Tuning a nanobody against Takifugu twinfilin-1-like protein

The target sequence comes from a twinfilin-1-like protein of Takifugu: MFKGMDVPVGQELKDLFAKFFNGDKYGVIKITIQENELWAGSFKEFTESRDQDIESAVLPLLDDDASCYILYRLGFPGSGYYLWVYLCWVPVQISKGEKMMYLSSRAKLREEFGSGFIFREFNPETKEEVVSGFESILADWQRKNGRS

The starting binder is a 126-residue nanobody: QVQLQESGGGLVMTGGSLRLSCAVSGRSLSRYVIAWFRQAPGKEREFVSGMNGSGSTTYSADSVKDRFTISRDKTKNTVYLQMNSLKPEDTAVYYCAAVSLRVDFVPTDLELYLYWGQGTQVTVSS

Folding the sequences together gives this model.
């Protein structure tokens, strides 16, 4: 499926990721596999606190009949970099082939994005699992990076 | 790597028309959102008009939407900006820019665009 490190869109996607890492503007990136290439698609600005709500930032990007990856930016870490939640959306309606393609390709995308920037990773099959997974991850994030 | 080259700039009278071209080389223009930006002396670069990779969506800034039209010729791998009813405030260097996104809208944030031409000067005289 991923045919190698020299796919031209791979470098263009990596360049786009570098822009997102160096800026504060965009907090969600949707990525899909199309024609054996990874494509960046939808993204979301985090301008107001409500822009970070999962129902406004993530759920509208999830189609019941198509898989995708989502990268969701967490708040400021003490390390000088943002950390991200990385989800692989594999809804129950998709074919086994599509599910296997997205699940098997997770590691390559993680490496291209930067494995050290991923706080948590999960692979929900329903929107309920998306919400409950994010609730757990965000609570854990707040415990580790909240108040003293 | 994709390269962009603008042409068609020049001096034109108020009320006149000009067509800018952005020749795309190295890759098919259909892989990119392509947009025109402009920068007047002493001002920030601002979005003018753009088109997504499929050509299904175009979007133009309010200040130009009734006067400027973006189009393309896939055979020539070229994007065009037709500028009509030109005004002195349209005087600027015009840049074309590209980013590889699969979207049904046109981003207006210049920070999203990774590949830029060198610009072409448009001067509108009274």
């Amino acid at each position: 499926m991923f045919k190698g490190m020299d796919v031209p869109v791979g470098q263009e996607l990596k360049d786009l990721f570098a822009k997102f890492f160096n800026g504060d503007k965009y907090g969600v990136i949707k990525i899909t596999i199309q024609e054996n290439e990874l494509w960046a698609g939808s993204f979301k600005e985090f301008t107001e606190s409500r822009d970070q709500d999962i129902e406004s930032a993530v759920l509208p990007l999830l189609d019941d009949d198509a898989s995708c990856y989502i990268l969701y930016r967490l708040g400021f870490p003490g390390s000088g970099y943002y950390l991200w939640v990385y989800l692989c959306w594999v809804p129950v309606q998709i074919s086994k082939g599509e599910k296997m393609m997205y699940l098997s390709s997770r590691a390559k995308l993680r490496e291209e994005f930067g494995s050290g920037f991923i706080f948590r990773e999960f692979n929900p099959e329903t929107k309920e699992e998306v919400v409950s997974g994010f609730e757990s991850i965000l609570a854990d994030w707040q415990r580790k990076n909240g108040r003293s | 790597q994709v390269q962009l080259q603008e042409s068609g700039g020049g001096l034109v009278m108020t009320g006149g028309s000009l067509r800018l071209s952005c020749a795309v080389s190295g890759r098919s223009l259909s892989r990119y959102v392509i947009a025109w930006f402009r920068q007047a002396p002493g001002k920030e670069r601002e979005f003018v008009s753009g088109m997504n990779g499929s050509g299904s969506t175009t979007y133009s800034a309010d200040s130009v939407k009734d006067r400027f039209t973006i189009s393309r010729d896939k055979t020539k791998n070229t994007v065009y900006l037709q500028m009509n009813s030109l005004k002195p405030e349209d005087t600027a260097v015009y840049y074309c820019a590209a980013v590889s996104l699969r979207v049904d809208f046109v981003p207006t944030d210049l920070e999203l665009y990774l590949y830029w031409g060198q610009g072409t000067q448009v001067t509108v005289s009274s």

The site centers on target strands carrying Q34, E37 and the stretch from W39 to F43. Beside them, a helix presents acidic E12 and D15 along with L16, K19 and F20, and a loop adds K25 and Y26. The nanobody meets this surface mostly with its CDR3 loop, helped by R31 and Y32 in CDR1. Numbering is sequential along each chain and follows no antibody scheme. All structures and binding effects here are computed rather than measured. Each variant is built on and compared with the best design so far, called the parent.

The first variant pairs S100K with L114W in CDR3, and it is predicted to bind far more loosely. In the parent, S100 hydrogen-bonds to target E12, while L114 rests against D15, L16 and K19 on the same target helix. Lysine might seem a natural partner for glutamate, but both replacements add bulk and may crowd the helix. The model cannot place this variant reliably, so its new contacts are unknown.

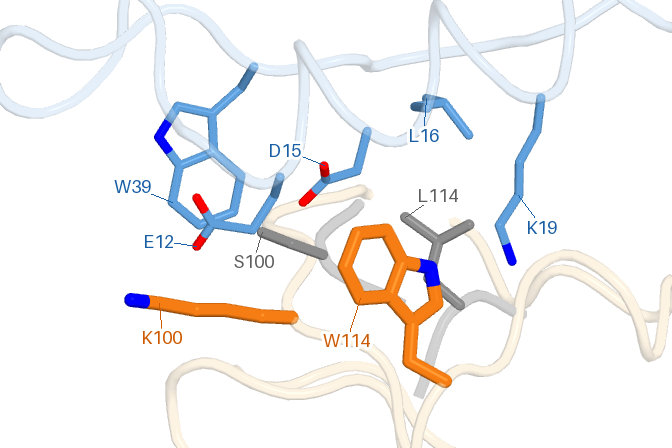
Binder replacements S100K and L114W near target E12, D15, L16, K19 and W39, with old side chains in gray, new ones in orange and target residues in blue. Only one of the repeated predictions is pictured each time, with dashes for its possible hydrogen bonds; the text goes by what most predictions agree on, which may be fewer bonds.

The binder with R102Q and L112N underperforms the parent in the prediction. R102 lies against target Q34 and W39, hydrogen-bonds to Q34 and pairs its backbone with that of target A40. L112 sits among the target's aromatic F20, Y26 and F43. No dependable complex emerges, though polar asparagine is plausibly a poor substitute for leucine on such a greasy patch.

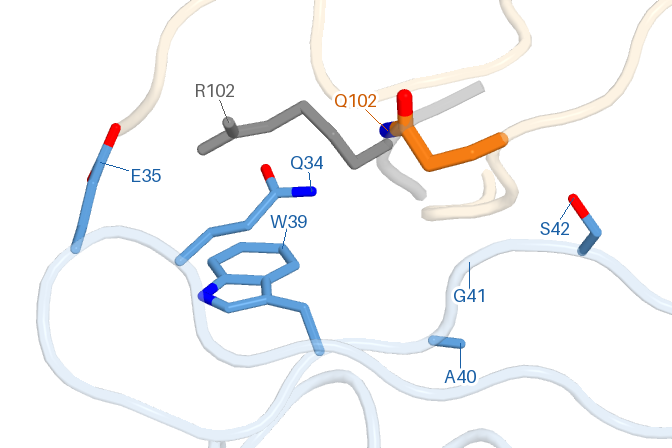
Binder replacement R102Q beside target Q34, W39 and A40.

Next come P107S and D109S, which together are predicted to impair binding severely. P107 has no stable contact with the target, but proline's rigidity may help shape CDR3. D109 forms a salt bridge with target K25 and a hydrogen bond to target Y26, although it also sits near the target's acidic E45. The variant's placement is uncertain, and either a lost charge pair or a floppier loop could be responsible.

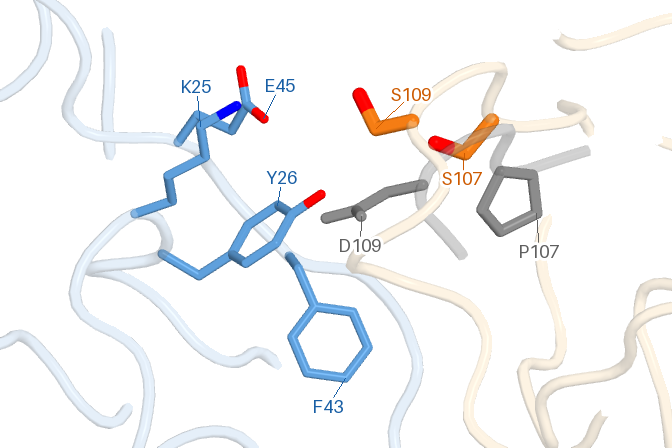
Binder replacements P107S and D109S with target K25, Y26, F43 and E45.

The variant carrying R102G and V103L is computed to have much lower affinity. Glycine removes the side chain that lay along target Q34 and W39, and it may loosen the backbone that bonds to target A40. Next door, leucine enlarges a residue already touching target G41. Without a trustworthy model of the complex, both explanations remain guesses.

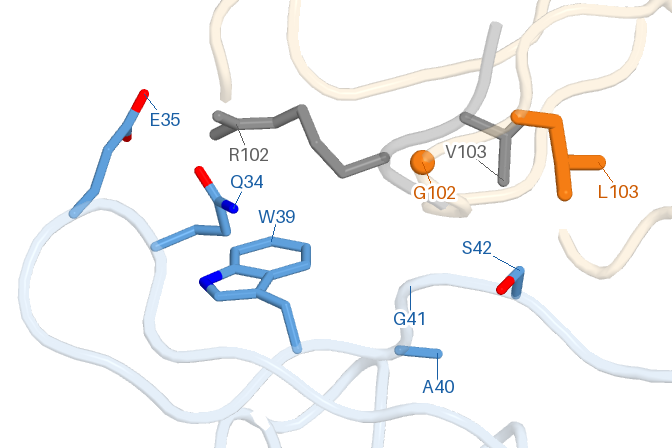
Binder replacements R102G and V103L near target Q34, W39, A40 and G41.

If R27K and Y113H go into the binder, the target is expected to find it a looser partner. R27, in CDR1, only grazes target E12, and Y113, in CDR3, has a backbone hydrogen bond to target K19. Lysine keeps the charge and histidine keeps the backbone, so these contacts do not explain the loss, and the variant yields no reliable structure to inspect.

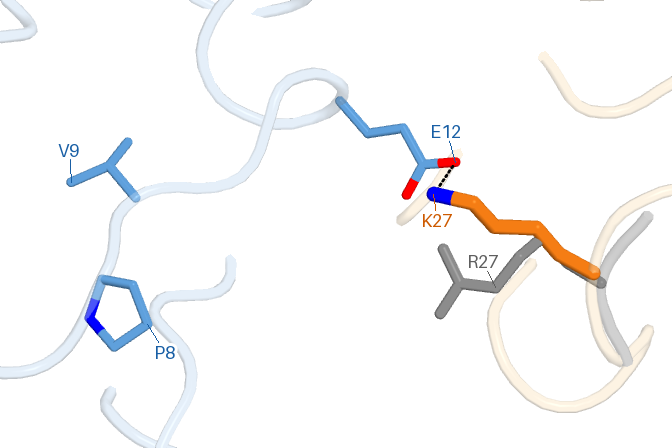
Binder replacement R27K near target P8, V9 and E12.

With S100A and V103T in CDR3, the binder is predicted to hold the target more tightly. A100 gives up serine's hydrogen bond to target E12 but stays in contact with it, while T103 only brushes target G41, where valine sat snugly. Neither change obviously explains the gain, and neither can claim it alone. Position 100 does appear able to do without its hydroxyl. This variant becomes the parent.

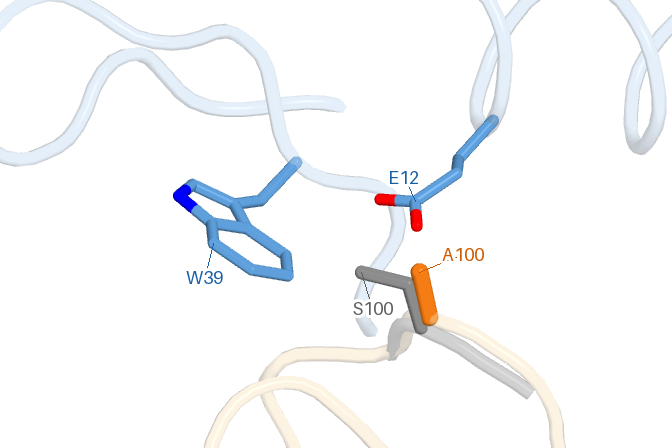
Binder replacement S100A beside target E12 and W39.

The binder with R102K and Y113F falls short of this new parent in predicted binding. K102 retains the contacts with target Q34 and W39 and the backbone bond to target A40, but loses the hydrogen bond to Q34. Y113 just skims target K19 in this parent, and F113 has no lasting contact. Either loss could contribute, and the pair is set aside.

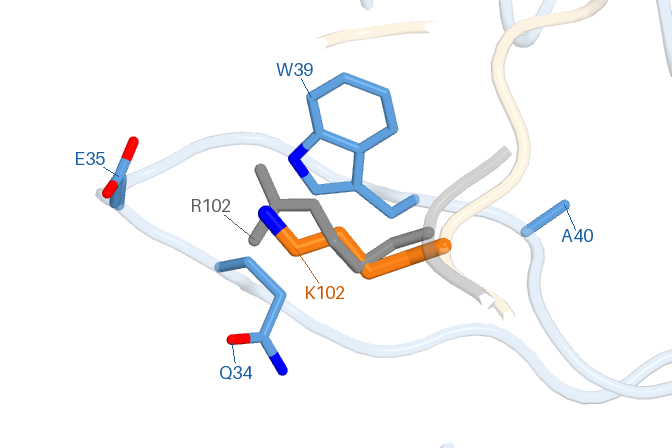
Binder replacement R102K with target Q34, E35, W39 and A40.

D109I, made on its own, sharply impairs modelled binding. Isoleucine can provide neither aspartate's salt bridge to target K25 nor its hydrogen bond to target Y26, and the binder no longer settles into a convincing position. Here the damage traces to one replacement, which suggests that this target loop favors an acidic partner. The earlier variant containing D109S fits that reading.

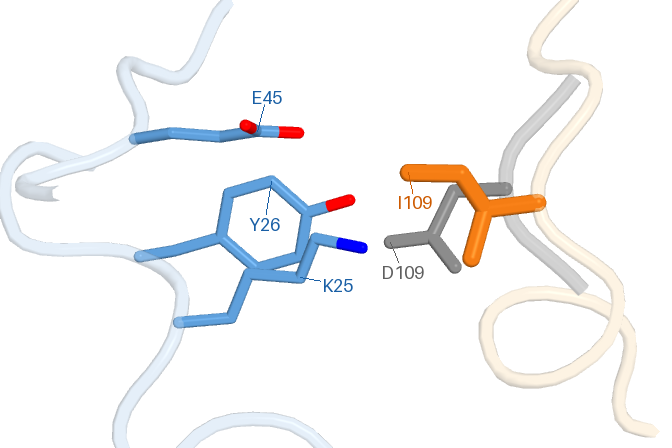
Binder replacement D109I near target K25, Y26 and E45.

The combination of R102H and L112Y is predicted to lower affinity greatly. Histidine lacks the long, flexible reach that arginine extends along target Q34 and W39. Tyrosine puts a larger, polar-tipped ring where leucine fits against target F20 and Y26. A poor fit at either spot is plausible, but the modelled complex is too uncertain to say.

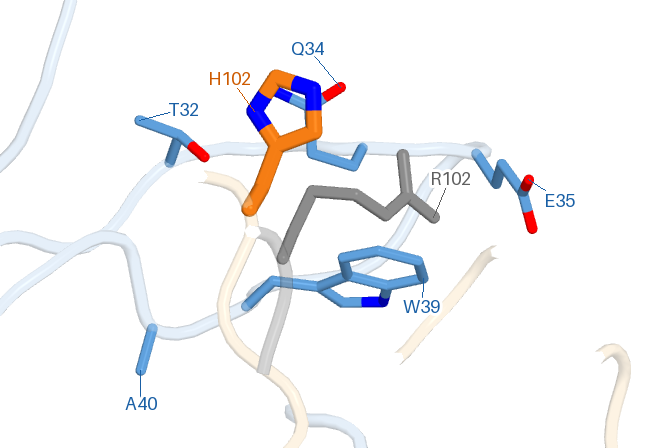
Binder replacement R102H beside target Q34, W39 and A40.

If the binder takes on L114I and Y115R at the end of CDR3, it is expected to be a weaker partner. I114 still touches target D15 and K19 but loses target L16, perhaps because isoleucine branches closer to the backbone. Y115 hydrogen-bonds to target D15 in the parent, whereas R115 finds no steady partner. A positive charge near an acidic helix does not guarantee a salt bridge.

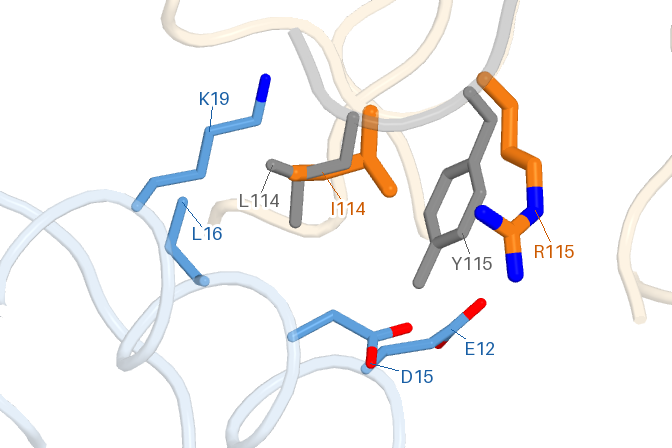
Binder replacements L114I and Y115R along target E12, D15, L16 and K19.

With Y32F in CDR1, the binder is predicted to bind more loosely. The ring still rests on target E12, but the hydrogen bond to that residue disappears with the hydroxyl. Since the hydroxyl is the only chemical difference, this bond probably helps hold the current parent in place.

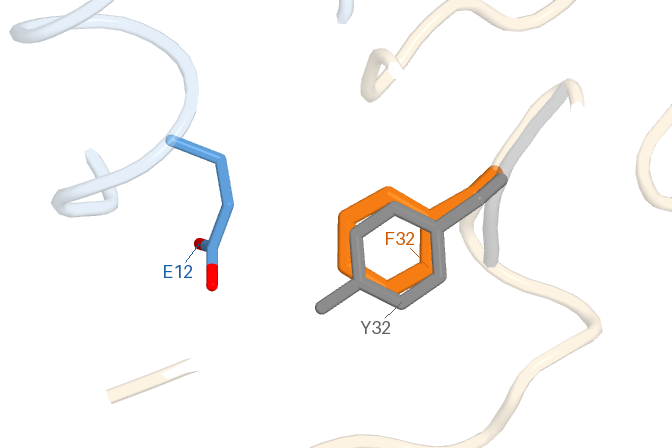
Binder replacement Y32F next to target E12.

The binder with L110A and L114D trails the parent by a wide margin in the computation. L110 makes no consistent target contact, while L114 lies against target D15, L16 and K19. Aspartate would remove that nonpolar contact and bring a negative charge close to the target's D15. That seems the likelier cause, although the variant has no reliable placement and L110A could also affect the loop.

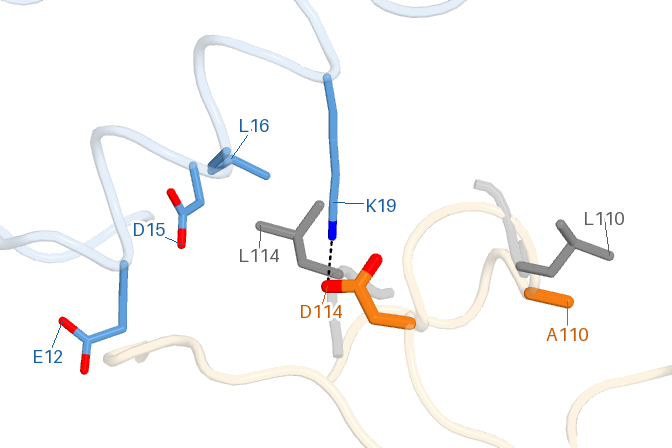
Binder replacements L110A and L114D with target E12, D15, L16 and K19.

Another variant joins L101A with R102K, and it greatly improves predicted binding. A101 keeps leucine's contact with target A40 but lets go of target F43. K102 again loses the hydrogen bond to target Q34 while keeping its other contacts.

The new contacts appear in CDR1. Binder R27 gains a salt bridge to target E37 and settles against target W39, while binder R31 trades the parent's salt bridge with target E12 for one with target E35. Binder Y32 leaves E12 altogether, so its hydrogen bond seems to matter only in the earlier arrangement. A smaller side chain at 101 may allow the nanobody to reseat itself. Both replacements are carried forward.

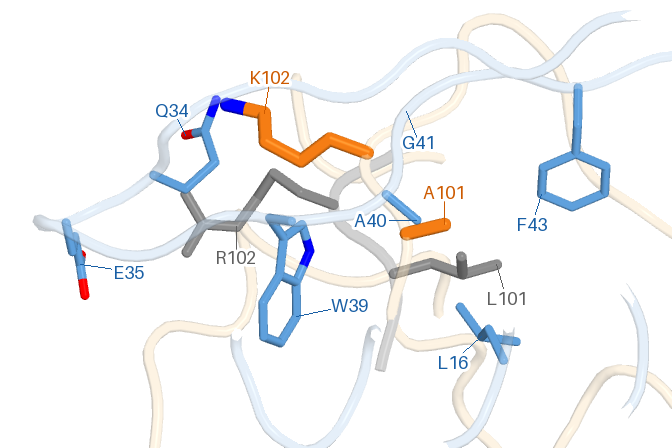
Binder replacements L101A and R102K near target Q34, W39, A40 and F43.

Y113F, now alone, is computed to enhance affinity, and it is kept. Neither ring has a steady target contact, and binder K102 loses its contacts with target Q34 and W39, so the interface offers no clear explanation. A comparison is more informative: this design differs from the earlier, unsuccessful R102K and Y113F variant only by L101A. In this background, shortening residue 101 turns a predicted loss into a large gain.

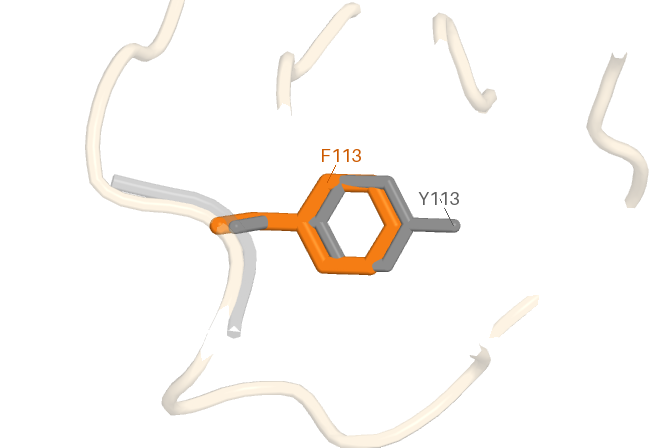
Binder replacement Y113F, with no target residue close enough to be drawn.

If F105Y and L112F are added, the target is expected to find the binder a far looser partner. In the parent, F105 lies against target S42 and F43, and L112 against target F20 and F43. An extra hydroxyl and a bulkier ring may disrupt this cluster, though the model gives no dependable view of the result. The parent stays.

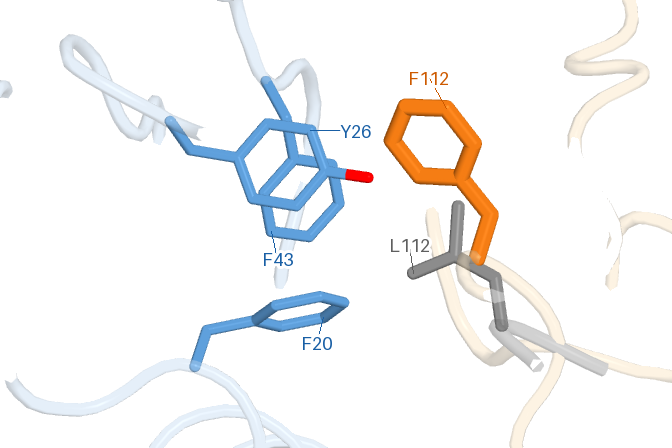
Binder replacement L112F among target F20, Y26 and F43.

The best design carries S100A, L101A, R102K, V103T and Y113F, and its confidently modelled interface is predicted to bind far better than the starting one: QVQLQESGGGLVMTGGSLRLSCAVSGRSLSRYVIAWFRQAPGKEREFVSGMNGSGSTTYSADSVKDRFTISRDKTKNTVYLQMNSLKPEDTAVYYCAAVAAKTDFVPTDLELFLYWGQGTQVTVSS

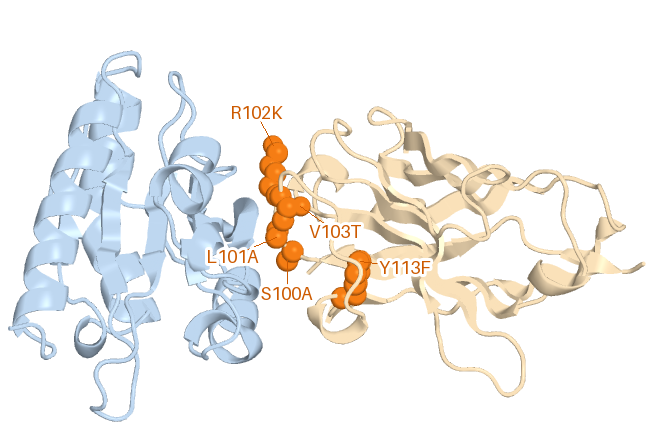
The final complex, with the target in pale blue, the binder in pale orange and the side chains that differ from the start as orange spheres.

The predictions favor a binder with small side chains at 100 and 101, lying close to target E12, W39 and A40. From there CDR3 follows the target strand, with a backbone hydrogen bond from K102 to target A40, hydrogen bonds from D104 to target S42, and T103 and F105 against target S42 and F43. Complementary charges surround this core. Binder R27 and R31 share the target's E12, E35 and E37 and join binder Y32 against target W39, while aspartate at binder position 109 pairs with target K25.

The models also favor keeping leucine at binder positions 112 and 114, against the target's aromatic patch and helix. Every variant that changed either one lost ground, though always alongside a second replacement. The changes that look best avoided are removing the acid at 109, adding bulk at 100, and putting polar or aromatic side chains in place of those two leucines.